Interviewer: The target is a ParB/Sulfiredoxin domain-containing protein from Alphaproteobacteria, and the binder is a 124-residue nanobody, numbered sequentially rather than by an antibody scheme.

The target reads: MNRQERRKANRGKPKVLATIRREIFTTTNLGDKEVHLDVGRMREWAEKHIEPQKMQIVAEHVKWLVEGGTVTQDRVMGYTINQIPKPILVCEHPEGLGDEIVDGNHTYVAMALSWAQAVQVGLAAPSDTPFVVGYGLTPEQWRPFVVPASQLRKRG

The starting nanobody reads: DVQLVESGGGLVQPGGSLRLSCAYSGSISSIRFMDWYRQAPGKERELVAGITIGYNGGADSTNYADSVKGRFTISRDSAKNTVYLQMNSLKPEDTAVYYCNAVKVTPLSAEDYWGQGTQVTVSS

Predicted complex (target, then binder):
């Protein structure tokens, strides 16, 4: 698949909703039911109210994101080359069952791959652990950004 | 908080077949990898076959040790919360205790869980 075909295949991923003109992330990993999060507003709030922190990258999570199909290596390589990554957004699970990256999965993988390359060429020590910078939001902090399904327009 | 129960081991003649099962239960929502390992007497535990669970219902992917490629098949029935290892064309070298392994993974943590193991003996 050439680069133009991949770009066309990815064109349907913009999260533009006619009822709500914001980026929406949808997940089932923050509770028993599907939730829709306005990650654009969440990021704007986080940038004003909390400090980003170093978060150690878990190698098994990177493996799962790539092998499970959430990210592709080609897209990650293009992302890493072209910009300095923004902090990722991480929402804590209300019952402590595992946090969720709601924005920045490609950044998470890109930082891991850049780290591996740096170690391979001697720019970083193998003993150092790779990290990504992120905002960690508690349930009280991310719940105001939940959007009811009735306010979303689905295109399919 | 994840329980793994292996079954299906036993004694079989060379060239025979066995099907191992691993039933998993408990707090399973973040299990991302299911693997079979084996350990022969006096040897270290080695990976035999693994499944990477697909994101959001996507297709699982599989991998195999070179020594078992073409003879063993790993599969998962998500409705039954069970992983299988179909072992064909068994050789005496396959004699080992076989262990099921599950790995729970989040962006911030990874944790292994192990079953008790099931004995496979390939002998005349």

What is the site like?

Designer: It combines helical target residues, including E60, H61, W64, E67 and Y108, with nearby strands and loops, one of them carrying L97. All structures and binding effects here are computed estimates, untested by experiment.

Interviewer: Is the candidate with T52R in CDR2 and P107N in CDR3 worse at binding than the start?

Designer: Yes, it is predicted to be worse. Neither design has a reliable pose, so contacts cannot explain why. The start stays.

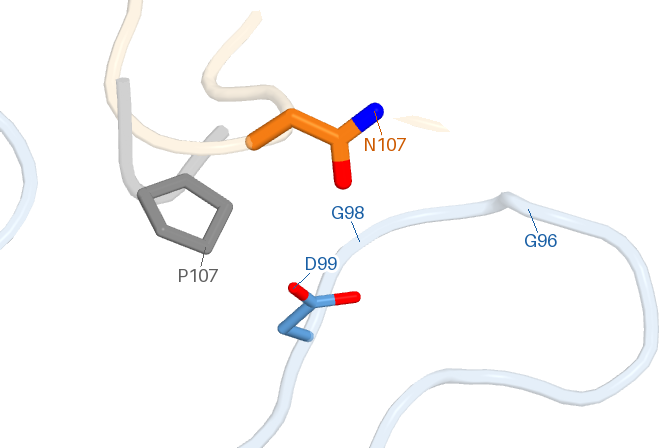
P107N near target G96, G98 and D99, with the old binder overlaid on the new pose, the old side chain gray, the new one orange and target residues blue. These views use one predicted model apiece and draw its polar contacts as dashes; the text goes by what most predictions agree on, which may be fewer bonds.

Interviewer: Is P107D with L108N an upgrade?

Designer: No, a predicted downgrade, and both are dropped. The binder's placement remains too uncertain to suggest a reason.

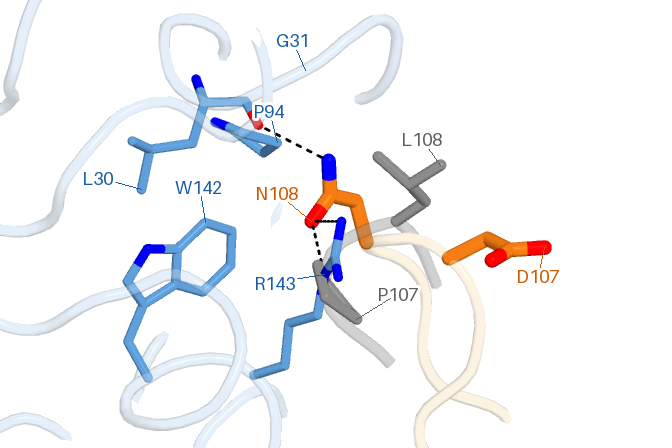
P107D and L108N near target L30, P94 and W142, with the old binder overlaid on the new pose.

Interviewer: Would adopting F33L in CDR1 and I53F in CDR2 improve binding?

Designer: Yes, a predicted improvement, making this the best design so far. A credible pose emerges: binder L33 rests against target E60, K63 and W64, while the backbone of binder F53 hydrogen-bonds to W64. The smaller leucine may fit the helix better, but neither change is tried alone.

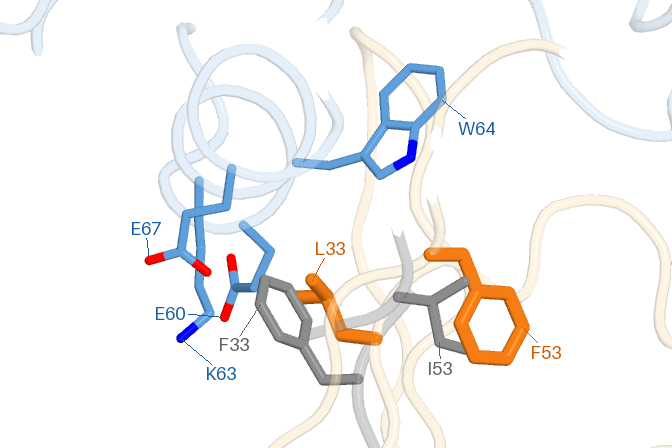
F33L and I53F beside target E60, K63, W64 and E67.

Interviewer: How do S29N and S30N in CDR1 alter the interaction?

Designer: The modelled interaction is greatly diminished, so both serines stay. They only graze target L97, yet with two asparagines the pose becomes uncertain. Such light contacts do not explain so large a loss.

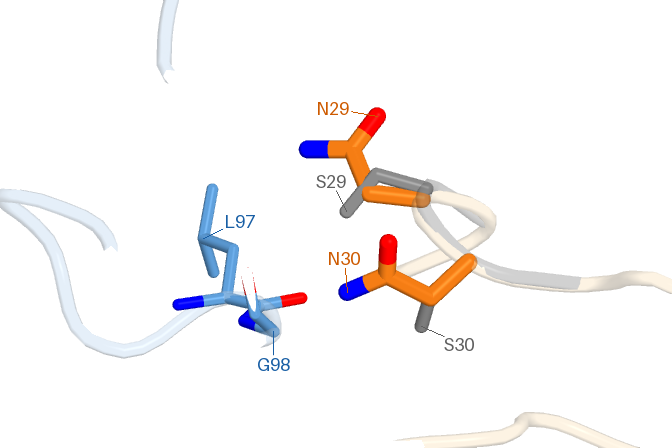
S29N and S30N near target L97 and G98, overlaid on the earlier pose.

Interviewer: Where does S30N with Y55R stand against the best design so far?

Designer: Ahead in the predictions, and both carry forward. Where serine grazed target L97, binder N30 hydrogen-bonds to its backbone, perhaps thanks to the amide's longer reach. Binder R55 keeps tyrosine's packing against target W64 and its backbone bond with G68, and adds contact with T70. Binder V103 loses its contact with target E60. Either change could account for the gain.

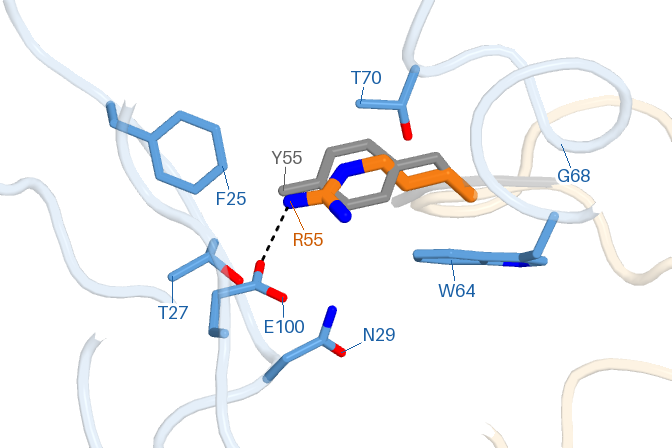
Y55R beside target W64, G68 and T70.

Interviewer: Is the candidate with F53Y and A110L a worse binder?

Designer: Yes, it is predicted to be far worse, with no dependable pose, and is set aside. Binder A110 sits against target E60, where leucine may be too bulky. Binder F53 bonds to target W64 through its backbone, which tyrosine shares, though the added hydroxyl could still do harm.

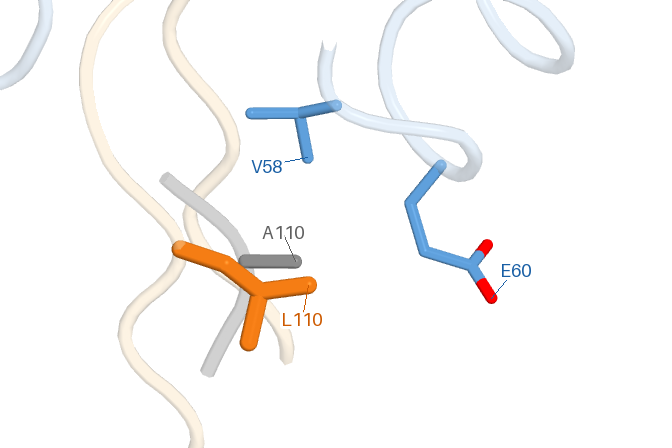
A110L beside target V58 and E60.

Interviewer: Is P107N alone an upgrade?

Designer: No, a large predicted downgrade, so proline stays. Binder P107 nestles among target H61, D99, E100 and I101, its backbone hydrogen-bonded to target Y108. With asparagine, the placement is uncertain. Proline's compact ring probably both fits this recess and holds the loop in shape.

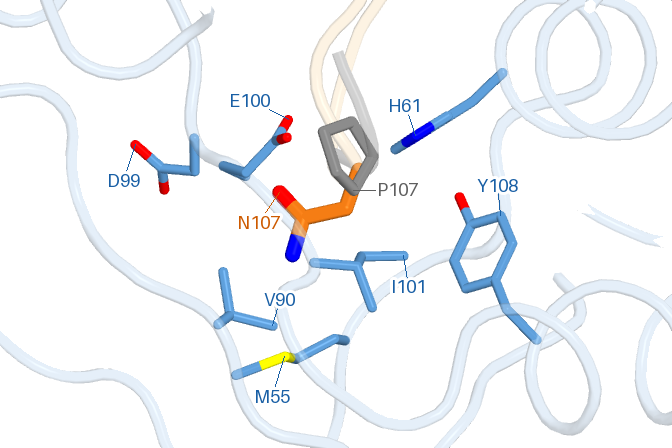
P107N among target H61, D99, I101 and Y108.

Interviewer: Would switching to L33Y with P107Y improve binding?

Designer: No, a major computed setback, and neither is kept. Binder L33's fit against target E60 and K63, along with proline's contacts, gives way to an unreliable pose. Either aromatic ring may crowd the interface.

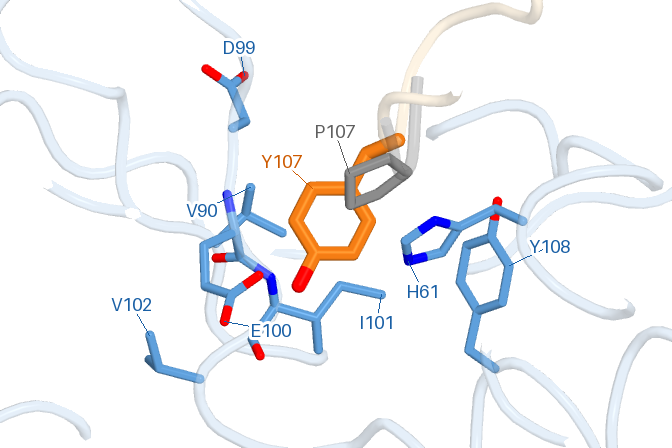
P107Y near target H61, I101 and Y108, overlaid on the earlier pose.

Interviewer: What does P107L do to the interaction?

Designer: It sharply diminishes predicted binding and is discarded. Leucine is nonpolar too, yet no convincing pose remains. Hydrophobicity alone seems insufficient between target H61 and I101.

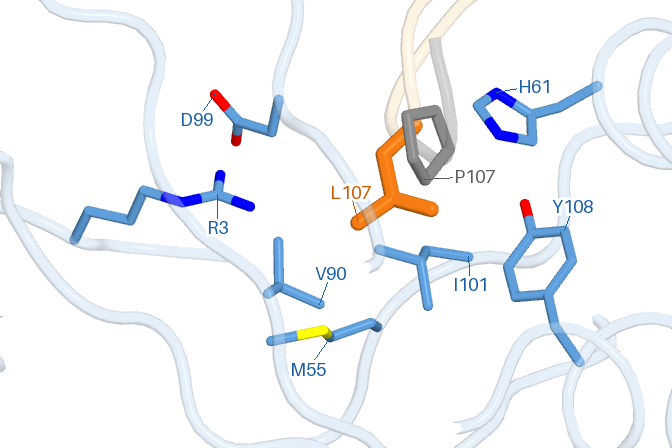
P107L among target M55, H61, I101 and Y108.

Interviewer: Where does R32K with T106G stand?

Designer: Ahead in predicted binding, becoming the best design so far. Binder K32 lies against target W64, as arginine did. Binder G106 gives up threonine's packing against target G98 and just brushes V58 and H61. Meanwhile, binder V103 regains target E60, and binder P107 now packs against target Y108. Glycine may let CDR3 settle closer, though its effect cannot be separated from lysine's.

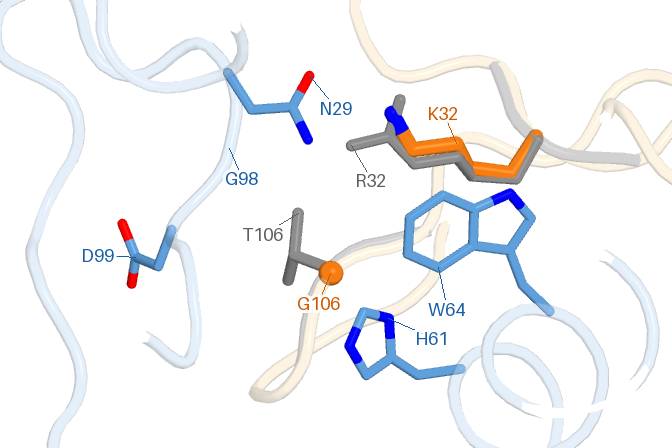
R32K and T106G near target H61, W64 and G98.

Interviewer: Is the T52I candidate worse at binding?

Designer: Yes, it is predicted to be worse, so threonine stays. Binder T52 touches target W64 and E67 and hydrogen-bonds to E67. Isoleucine keeps the packing and adds target K63, but has no hydroxyl for that bond. Binder L33 also loses target K63, and binder V103 loses target E60. The glutamate appears to favor a polar partner.

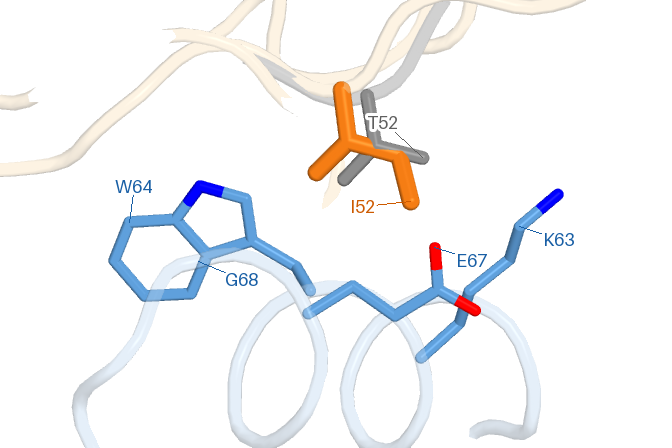
T52I beside target K63, W64 and E67.

Interviewer: Is K104Q in CDR3 an upgrade?

Designer: Yes, a predicted upgrade, and it is kept. Lysine has no consistent target contact, whereas glutamine lies against target L97. Binder S27 and S29 also settle against that leucine, and binder N30 gains a hydrogen bond to the backbone of target N29. A neutral side chain may sit more comfortably beside leucine than a charged one.

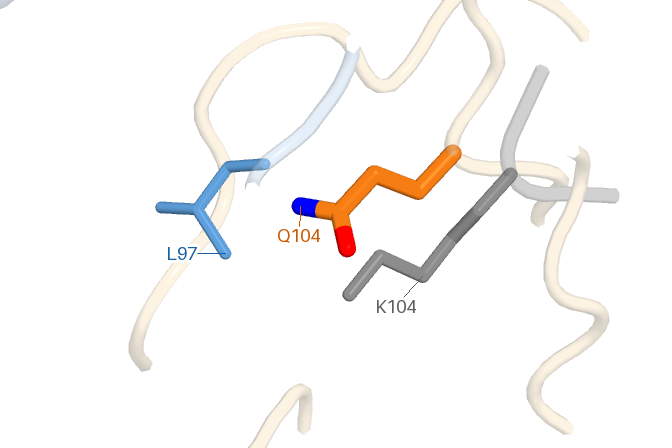
K104Q beside target L97.

Interviewer: Would swapping in V105T improve the binder?

Designer: No, a large predicted setback, so valine stays. It rests against target E60 and H61, while threonine leaves the pose in doubt. They are similar in size, which suggests that this spot needs a methyl group rather than a hydroxyl.

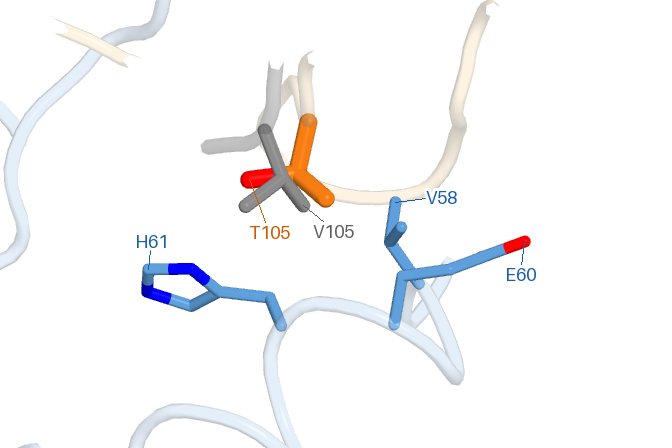
V105T near target V58, E60 and H61, overlaid on the earlier pose.

Interviewer: How does S29N with R55S affect the interaction?

Designer: It is greatly weakened in the model, with no trustworthy pose, and both are dropped. Binder S29 contacts target L97. Binder R55 spans target W64 and T70 and by now hydrogen-bonds to the backbone of target T26, a reach serine lacks. Both candidates containing S29N fare badly, but neither isolates it.

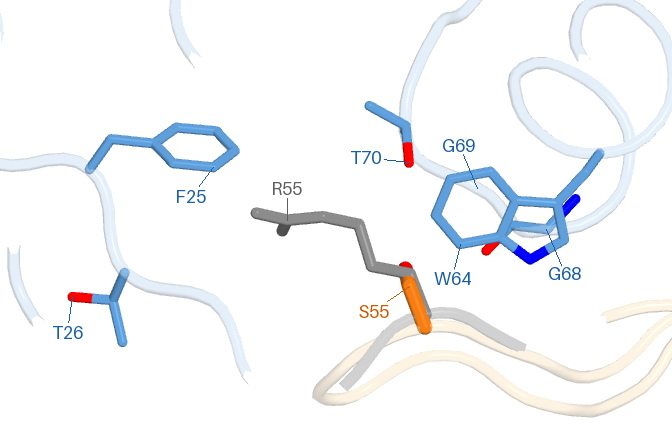
R55S near target T26, W64 and T70, overlaid on the earlier pose.

Interviewer: Where does R55K with P107I stand?

Designer: Far behind the best design so far in predicted binding, so neither carries forward. The pose is unresolved. Lysine keeps the charge but may miss arginine's bond to target T26, while isoleucine lacks the ring that meets target Y108. Losing proline could be enough by itself.

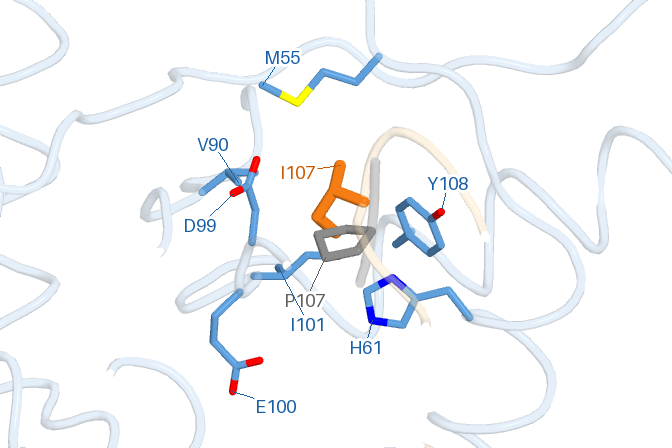
P107I among target H61, I101 and Y108.

Interviewer: Is the candidate with G54Y and P107F a worse binder?

Designer: Yes, far worse by prediction, and it is set aside without a reliable pose. Binder G54 only skims target G68, and binder P107 already fits against target H61 and Y108. A large ring at either position could crowd the target or reshape a loop.

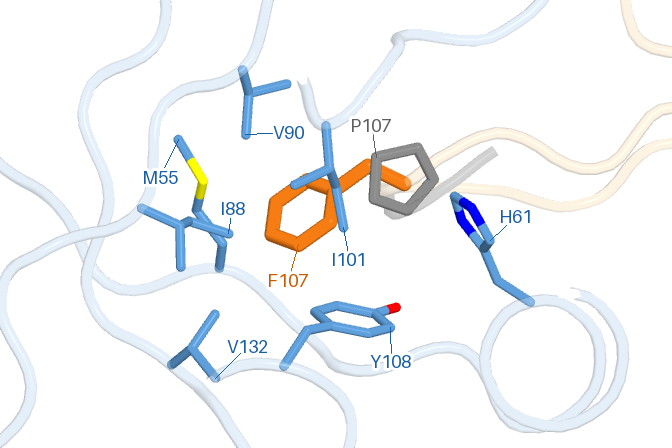
P107F among target M55, H61, V90 and Y108.

Interviewer: With Q104 now in the binder, is T52I an upgrade?

Designer: No, a large predicted downgrade, and threonine stays. The hydroxyl that bonds to target E67 is again removed, and this time the whole pose becomes uncertain. The contacts do not explain the steeper penalty.

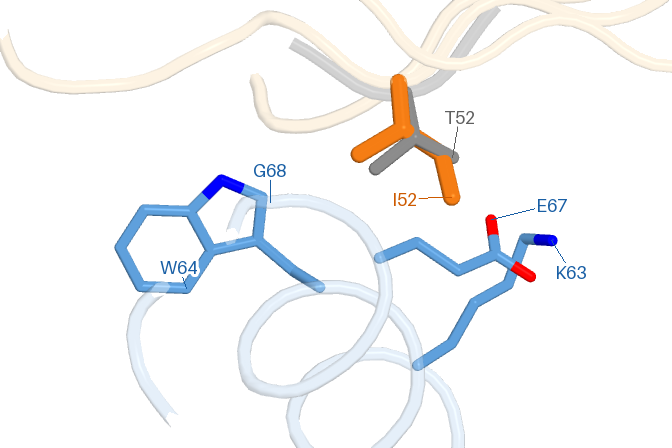
T52I near target K63, W64 and E67, overlaid on the earlier pose.

Interviewer: Which design is best overall?

Designer: The one carrying S30N, R32K, F33L, I53F, Y55R, K104Q and T106G. It is predicted to bind far better than the start, with a confidently modelled interface.

Its sequence is: DVQLVESGGGLVQPGGSLRLSCAYSGSISNIKLMDWYRQAPGKERELVAGITFGRNGGADSTNYADSVKGRFTISRDSAKNTVYLQMNSLKPEDTAVYYCNAVQVGPLSAEDYWGQGTQVTVSS

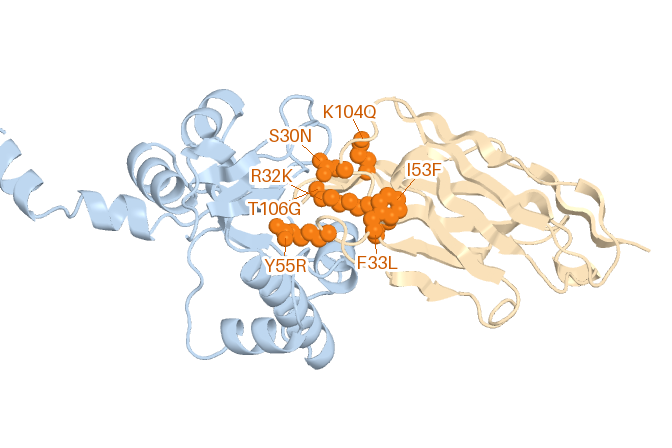
The final complex, with the target pale blue, the binder pale orange and side chains that differ from the start as orange spheres.

Interviewer: What does this target want from a binder?

Designer: The predictions favor compact, nonpolar side chains in CDR3: proline at 107 against target H61, I101 and Y108, and valine at 105 against target E60 and H61. They also favor threonine at binder 52, offering a hydroxyl to target E67, and neutral glutamine at binder 104 beside target L97. Single changes support each of these.

Combined changes give less direct support to binder N30 bonding with the target's loop backbones, binder K32, L33 and F53 along the helix around target W64, a long arginine at binder 55 and a flexible glycine at 106.

The predictions argue against replacing binder P107, making V105 polar or trading T52's hydrogen bond for more packing. More tentatively, they discourage asparagine at binder 29, shorter side chains at 55, and added bulk at 33, 54 or 110.